The starting design was a 125-residue nanobody directed at the sulfur carrier subunit of molybdopterin synthase from Saccharibacter. All structures and changes in binding described here were computed, and none was measured.

Target sequence: MMRITLEYFAQLRDLAGCTREERDIDAISLGTLYEQVRRDYQFPLERDQLRVAVNDAFASWDEAPHEGDMVVFIPPVTGG

Starting nanobody: QVQLVESGGGLVQAGGSLRLSCAASGRTLSLYVVGWFRQAPGKEREFVAAIDLVYEDTYYADSVKGRFTISRDNAKNTVYLQMNSLKPEDTAVYYCAAYRYDGSDPADPSDYDYWGQGTQVTVSS

The predicted pose of the binder on its target:
Amino acid sequence: MMRITLEYFAQLRDLAGCTREERDIDAISLGTLYEQVRRDYQFPLERDQLRVAVNDAFASWDEAPHEGDMVVFIPPVTGG
Amino acid sequence: QVQLVESGGGLVQAGGSLRLSCAASGRTLSLYVVGWFRQAPGKEREFVAAIDLVYEDTYYADSVKGRFTISRDNAKNTVYLQMNSLKPEDTAVYYCAAYRYDGSDPADPSDYDYWGQGTQVTVSS
Repeated sequence: MMRITLEYFAQLRDLAGCTREERDIDAISLGTLYEQVRRDYQFPLERDQLRVAVNDAFASWDEAPHEGDMVVFIPPVTGG
Repeated sequence: QVQLVESGGGLVQAGGSLRLSCAASGRTLSLYVVGWFRQAPGKEREFVAAIDLVYEDTYYADSVKGRFTISRDNAKNTVYLQMNSLKPEDTAVYYCAAYRYDGSDPADPSDYDYWGQGTQVTVSS
């Protein structure tokens, strides 16, 4: 339906095995999208434990991405 | 890409205060870590302070804890270093640096991709 780029930082990058990937998705919220990738890679973090950004701007979980967007899920850094 | 310009350096008496600014252009810093490093003549560059702009966590070298405060102003795309109770051993060129938040150690200068030109701070006894 639409093609987006997903970017992963820190522990999420390690779990996904990549820094970036492209996906074709239906018109869904960022929250629903996160739950899909959370299941795919068995991320341990729930959405209230991280932030989401779209095209380098912080976004809410209720927003939906658009064609060509870069969506990044940003876990907190513990120790660093 | 990202350009960083430091300002606010100068000459100050021991016990005095200065506020350094690091203004960024090219991109917003909202997904970045911004750090301050310093280098005195004949010494290696050392970590001073950092702030991650995603979670606003702050980090300080032991030598400056309680005296220096790092902060940001998102409206101006600027990070500040408030330096209080200055000592002659704080004399150095202060550099602003940034890297995109990726889980790396904010105290390690090798993790930083963008660097400013530096601003001189001289603390007289």

Residues are numbered sequentially along each chain, without an antibody numbering scheme. All three binder loops met the target. In CDR1, Arg27 and Ser30 engaged target Asp56, with Leu31 alongside. In CDR2, Val54 and Tyr55 lay near target Arg51 and Ile74. In CDR3, Arg100 paired with target Glu7 and Asp56, while Tyr101 rested on Phe9, Ile74 and Val77 and hydrogen-bonded to the backbone of Pro75 and Val77. This design was the first baseline, the best design so far, on which each candidate was built and against which it was judged.

The first candidate, Leu31Phe, was predicted to bind worse. Leucine had nestled against target Ala53, Asp56 and Phe58, whereas the mutant could not be placed reliably on the target. A rigid ring may have been too bulky for this spot.

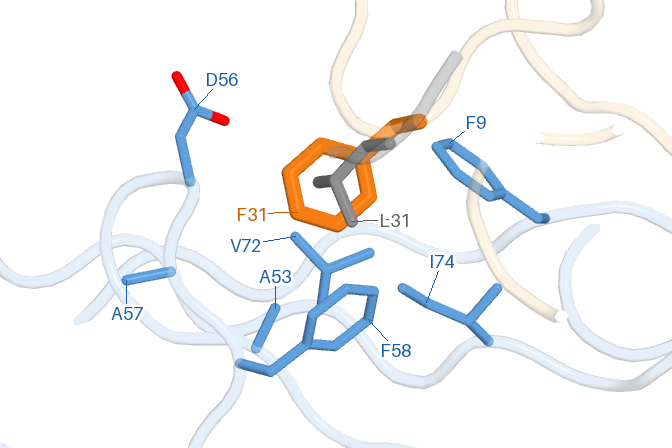
Leu31Phe near target Ala53, Asp56 and Phe58, with the old side chain gray, the new one orange and target residues blue. Dashes in these pictures mark polar contacts in a single prediction; only those that persist from model to model count as bonds in the text.

Tyr55Lys with Tyr59Phe made predicted binding weaker. Tyr55 had hydrogen-bonded to the backbone of target Arg51 and Ile74 and lain against Pro75 and Pro76, while Tyr59 only grazed Val77. No dependable complex emerged. Lysine would replace a ring with a positive charge near Arg51, a plausible but untested cause.

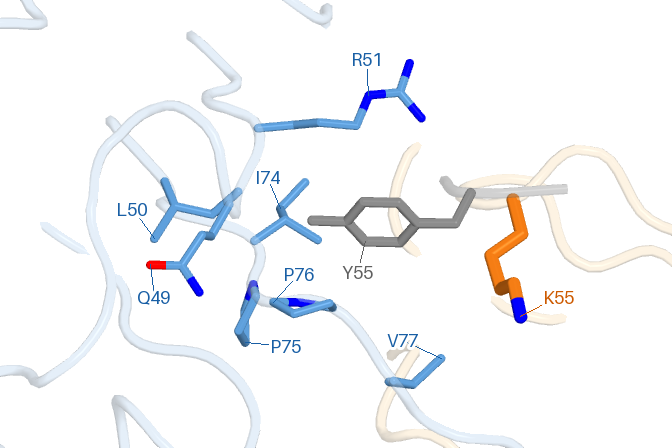
Tyr55Lys near target Arg51, Ile74, Pro75 and Pro76.

The Val54Met and Arg100Ser candidate was expected to associate less readily than the baseline, and its placement was uncertain. Val54 had fitted against target Phe58 and Ile74, and serine could not reproduce the salt bridges from Arg100 to Glu7 and Asp56. Either mutation could have been responsible.

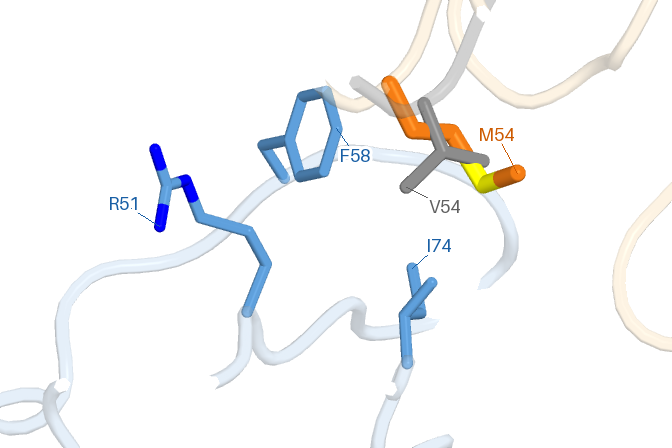
Val54Met near target Arg51, Phe58 and Ile74.

Under Ser30Asn and Ser104Pro, predicted affinity went up. Asn30 kept serine's hydrogen bond to the target's Asp56 backbone and also reached Phe58. Pro104 brushed Val77, where serine had made no lasting contact, and may have stiffened CDR3. Elsewhere, binder Thr28 met Asp56, Leu31 met Val72, and Asp102 formed a salt bridge with Arg13. The pair entered the baseline, their separate contributions unknown.

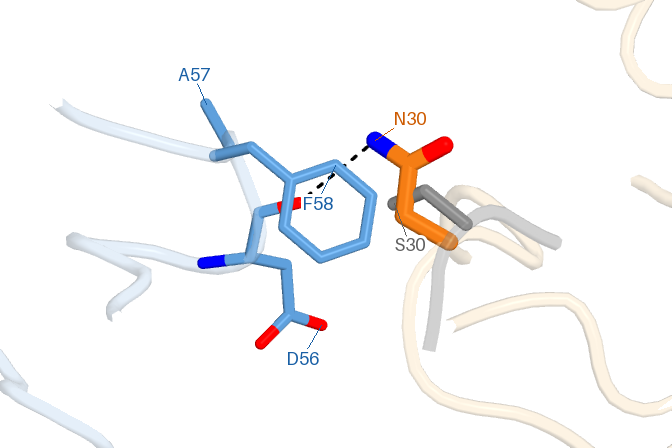
Ser30Asn near target Asp56, Ala57 and Phe58.

For Asp57Asn with Tyr59Leu, modelled binding improved on the baseline. Position 57 had no persistent target contact before or after, and position 59 lost its faint touch on Val77. The contacts did not explain the gain, but both mutations were carried forward.

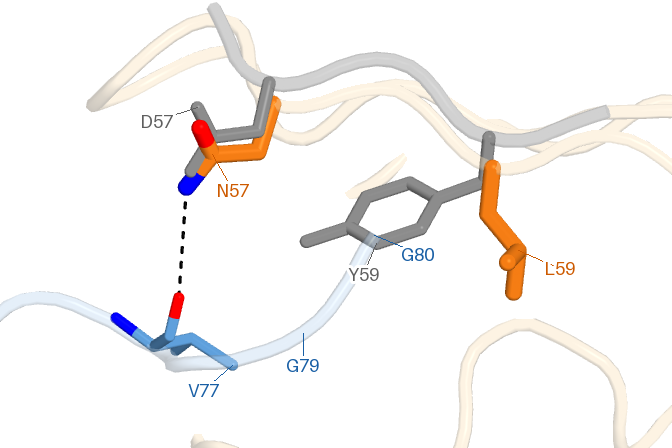
Tyr59Leu and Asp57Asn with target Val77, Gly79 and Gly80.

With Tyr55Phe and Thr58Ile in place, the nanobody was predicted to bind worse. Phe55 still lay against target Arg51, Pro75 and Pro76 and also touched Ile74, but the hydrogen bonds to the Arg51 and Ile74 backbone were gone. Neither binder residue at 58 engaged the target, so the missing tyrosine hydroxyl was the likelier cause.

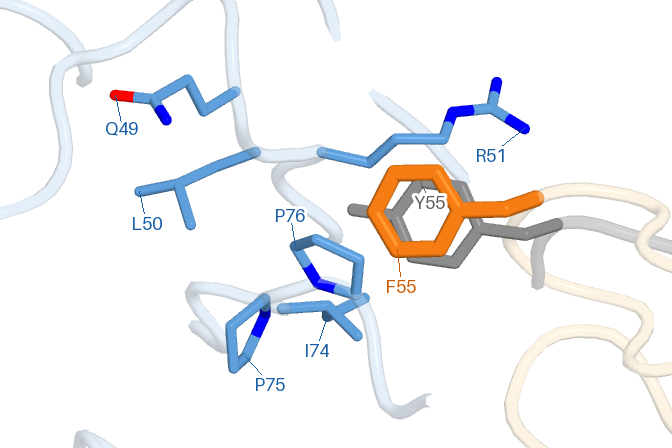
Tyr55Phe near target Arg51, Ile74, Pro75 and Pro76.

The next candidate, Arg27His with Val54Gln, was predicted to bind far worse. Histidine gave up the salt bridge to target Asp56, although it also removed a positive charge near Arg20. Gln54 kept the backbone hydrogen bond to Arg51 and the contact with Ile74, but no longer nestled against Arg51 or Phe58. Binder Leu31 lost Phe58 too. A polar amide probably suited this greasy patch poorly, though the lost salt bridge could also have mattered.

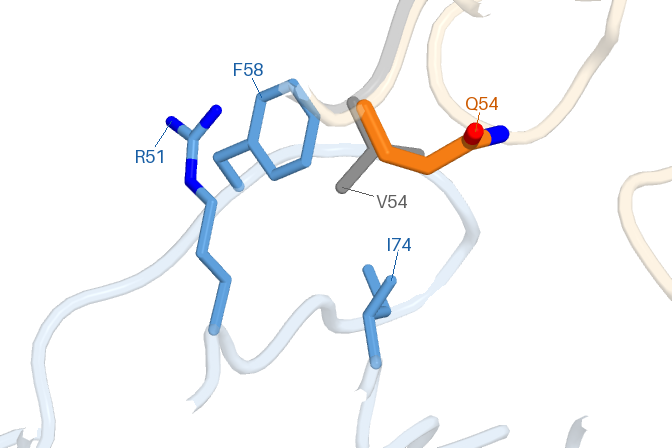
Val54Gln near target Arg51, Phe58 and Ile74.

Val54Ile with Arg100Ile made computed binding much weaker and left no trustworthy arrangement of the complex. The first mutation added just one carbon beside target Phe58 and Ile74. The second put an uncharged side chain where arginine had paired with Glu7 and Asp56, chemically the more drastic change, though neither was tested alone.

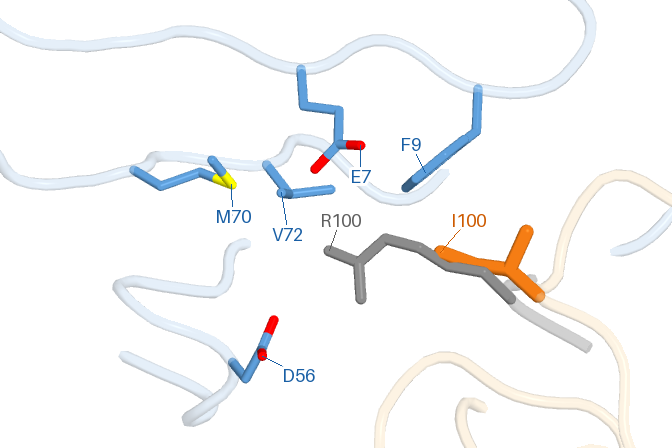
Arg100Ile near target Glu7, Phe9 and Asp56.

The Asn30Thr and Leu31Arg candidate was expected to associate far less readily. Asn30 had touched target Asp56 and Phe58, and Leu31 had sat among Ala53, Phe58 and Val72. With no credible complex to inspect, one could only infer that a charged arginine was costly in those nonpolar surroundings.

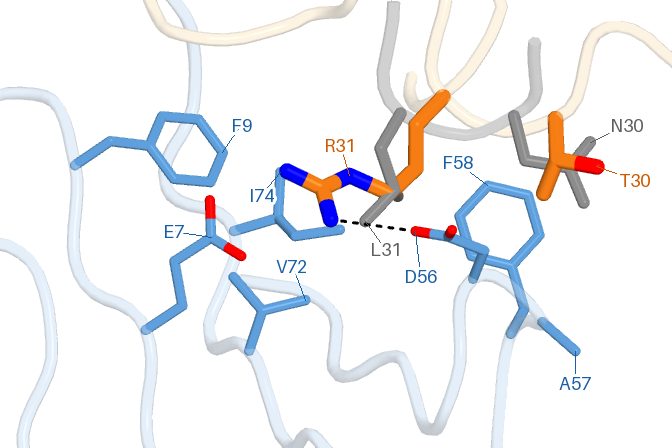
Leu31Arg and Asn30Thr near target Asp56, Phe58, Val72 and Ile74.

Under Gly103Tyr, predicted affinity rose. Glycine had merely skimmed target Val77. Tyrosine reached Ala10 and hydrogen-bonded to the Gln11 backbone and to Asp14, extending the interface along a target helix. A ring with a polar tip apparently suited this mixed surface. This gain belonged to a single mutation, which joined the baseline.

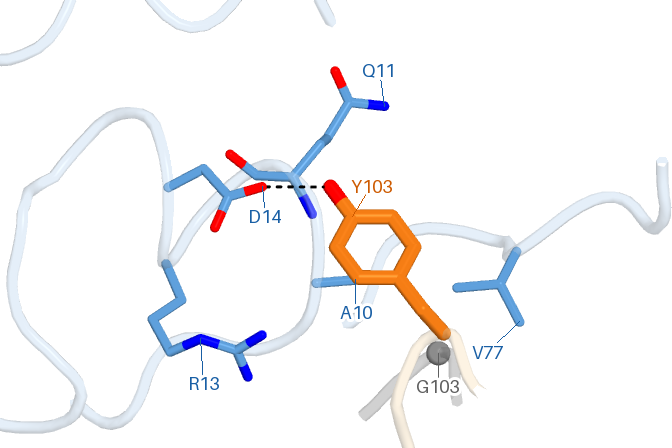
Gly103Tyr near target Ala10, Gln11 and Asp14.

For Leu59Tyr with Asp111Asn, modelled binding improved. Neither position held a steady target contact before or after, although binder Pro104 now settled against Val77, so any effect was probably indirect. Both were kept, returning position 59 to its original tyrosine.

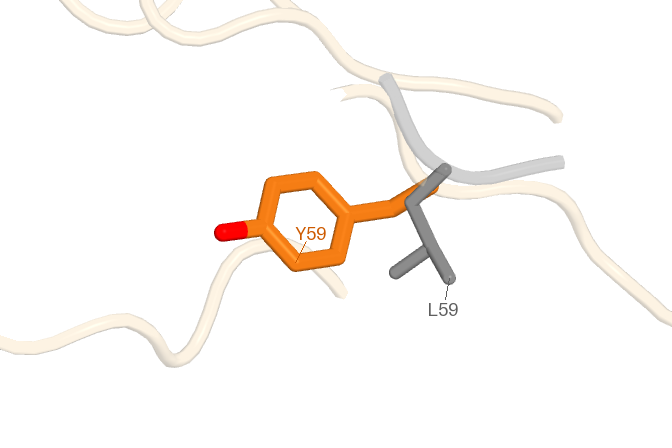
Leu59Tyr, with no target residue close enough to be drawn.

With Tyr55Thr in place, the nanobody was predicted to bind worse. Threonine kept none of tyrosine's contacts with target Arg51, Ile74, Pro75 and Pro76. Binder Asn30 and Val54 also lost Phe58, and Val54 lost Ile74. A hydroxyl on so short a side chain apparently lacked the reach, and the tyrosine may also have been bracing its neighbours.

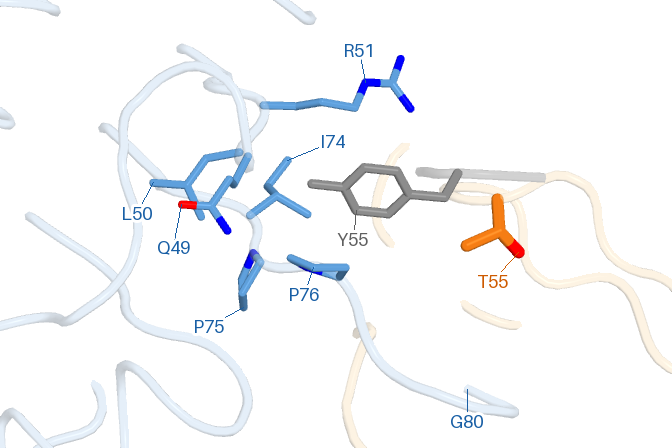
Tyr55Thr near target Arg51, Ile74, Pro75 and Pro76.

The candidate combining Tyr55Phe and Asp102Asn was predicted to bind far worse. Phe55 again preserved the ring contacts without the hydrogen bonds. Asn102 traded the salt bridge with target Arg13 for hydrogen bonds to Arg13 and the Ala10 backbone. Meanwhile, binder Tyr103 lost its bond to the Gln11 backbone and Pro104 left Val77. The larger drop than in the earlier Phe55 candidate hinted that the charge at 102 mattered, although the baseline and partner mutation differed.

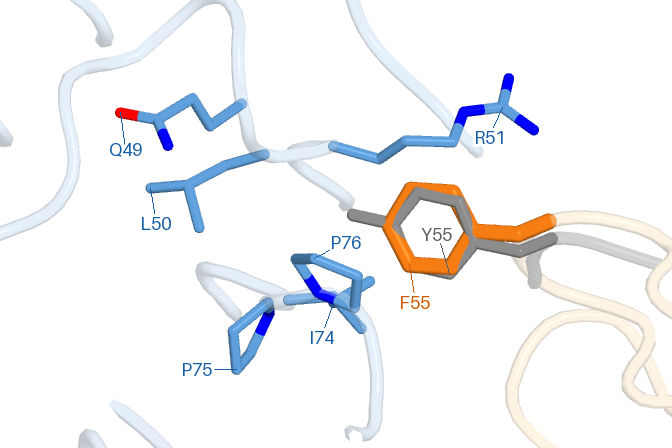
Tyr55Phe beside target Arg51, Ile74, Pro75 and Pro76.

Asn30Glu with Leu31Gly made predicted binding much weaker, and the nanobody found no convincing position. By now Leu31 touched target Phe9, Ala53, Asp56, Phe58, Val72 and Ile74. Glycine would leave that space empty, while glutamate would bring a negative charge to where Asn30 had bonded to the Asp56 backbone. Both could have hurt.

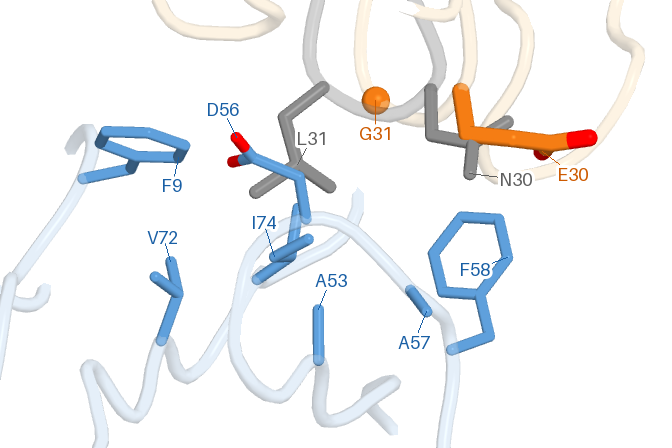
Leu31Gly and Asn30Glu near target Phe9, Asp56, Phe58 and Val72.

The Val54Phe and Tyr103Phe candidate was expected to associate far less readily. Phe54 kept valine's contacts and added target Val77, but binder Thr28 lost Asp56, Leu31 lost Phe58, and Tyr101 lost its bond to the Val77 backbone. Phe103 retained only Ala10, giving up Gln11 and Asp14. Crowding at 54 and the absent hydroxyl at 103 were both plausible causes.

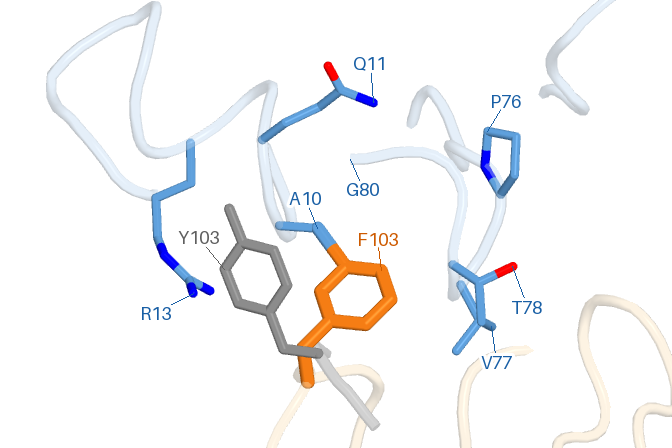
Tyr103Phe near target Ala10, Gln11, Arg13 and Val77.

Under Val54Trp and Arg100Lys, predicted affinity fell steeply, and no reliable complex was obtained. Tryptophan was far larger than the valine that had fitted against target Phe58 and Ile74. Lysine kept the charge but lacked arginine's broad guanidinium group, which had spanned Glu7 and Asp56. Their effects could not be separated.

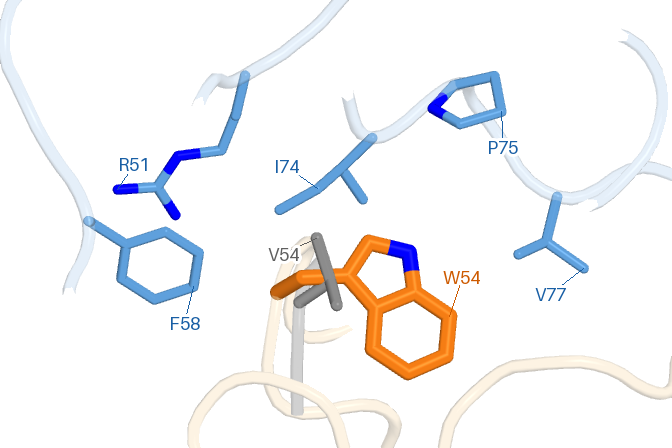
Val54Trp near target Arg51, Phe58 and Ile74.

The best design overall carried Ser30Asn, Asp57Asn, Gly103Tyr, Ser104Pro and Asp111Asn. It was predicted to bind far better than the start, with a confidently modelled interface.

Final nanobody: QVQLVESGGGLVQAGGSLRLSCAASGRTLNLYVVGWFRQAPGKEREFVAAIDLVYENTYYADSVKGRFTISRDNAKNTVYLQMNSLKPEDTAVYYCAAYRYDYPDPADPSNYDYWGQGTQVTVSS

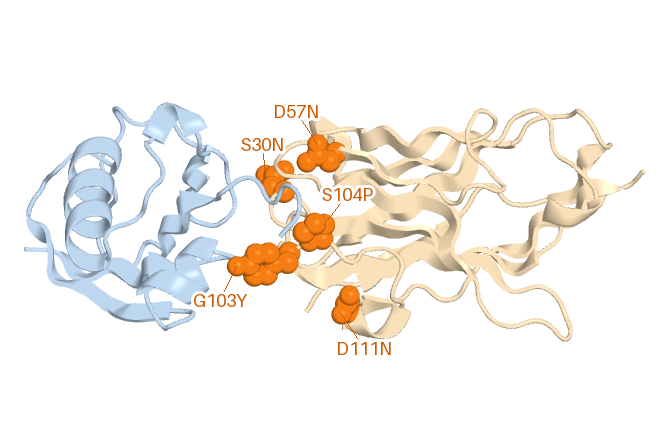
The final complex, with the target pale blue, the binder pale orange and side chains that differ from the start as orange spheres.

The predictions favored a binder that covered the target's nonpolar patch around Phe9, Phe58, Val72 and Ile74 with Leu31, Val54 and Tyr101, and supplied polar partners at its rim. They favored tyrosine at 55 and 103, where a ring could lie on the surface while a hydroxyl reached hydrogen-bonding partners. They also favored arginines at 27 and 100 facing target Asp56 and, for Arg100, Glu7, with Asp102 facing Arg13. Asn30 and Pro104 were supported only as a pair, and the two other new asparagines made no steady contact.

The changes to avoid, by these predictions, were enlarging, charging or removing the side chain at 31, going beyond valine's size at 54, stripping the ring or hydroxyl from Tyr55 or Tyr103, and disturbing the salt bridges. The evidence was most direct for Leu31, Tyr55 and Tyr103, each examined by a single mutation. The preferences at 27, 54, 100 and 102 rested on paired mutations and remained less certain.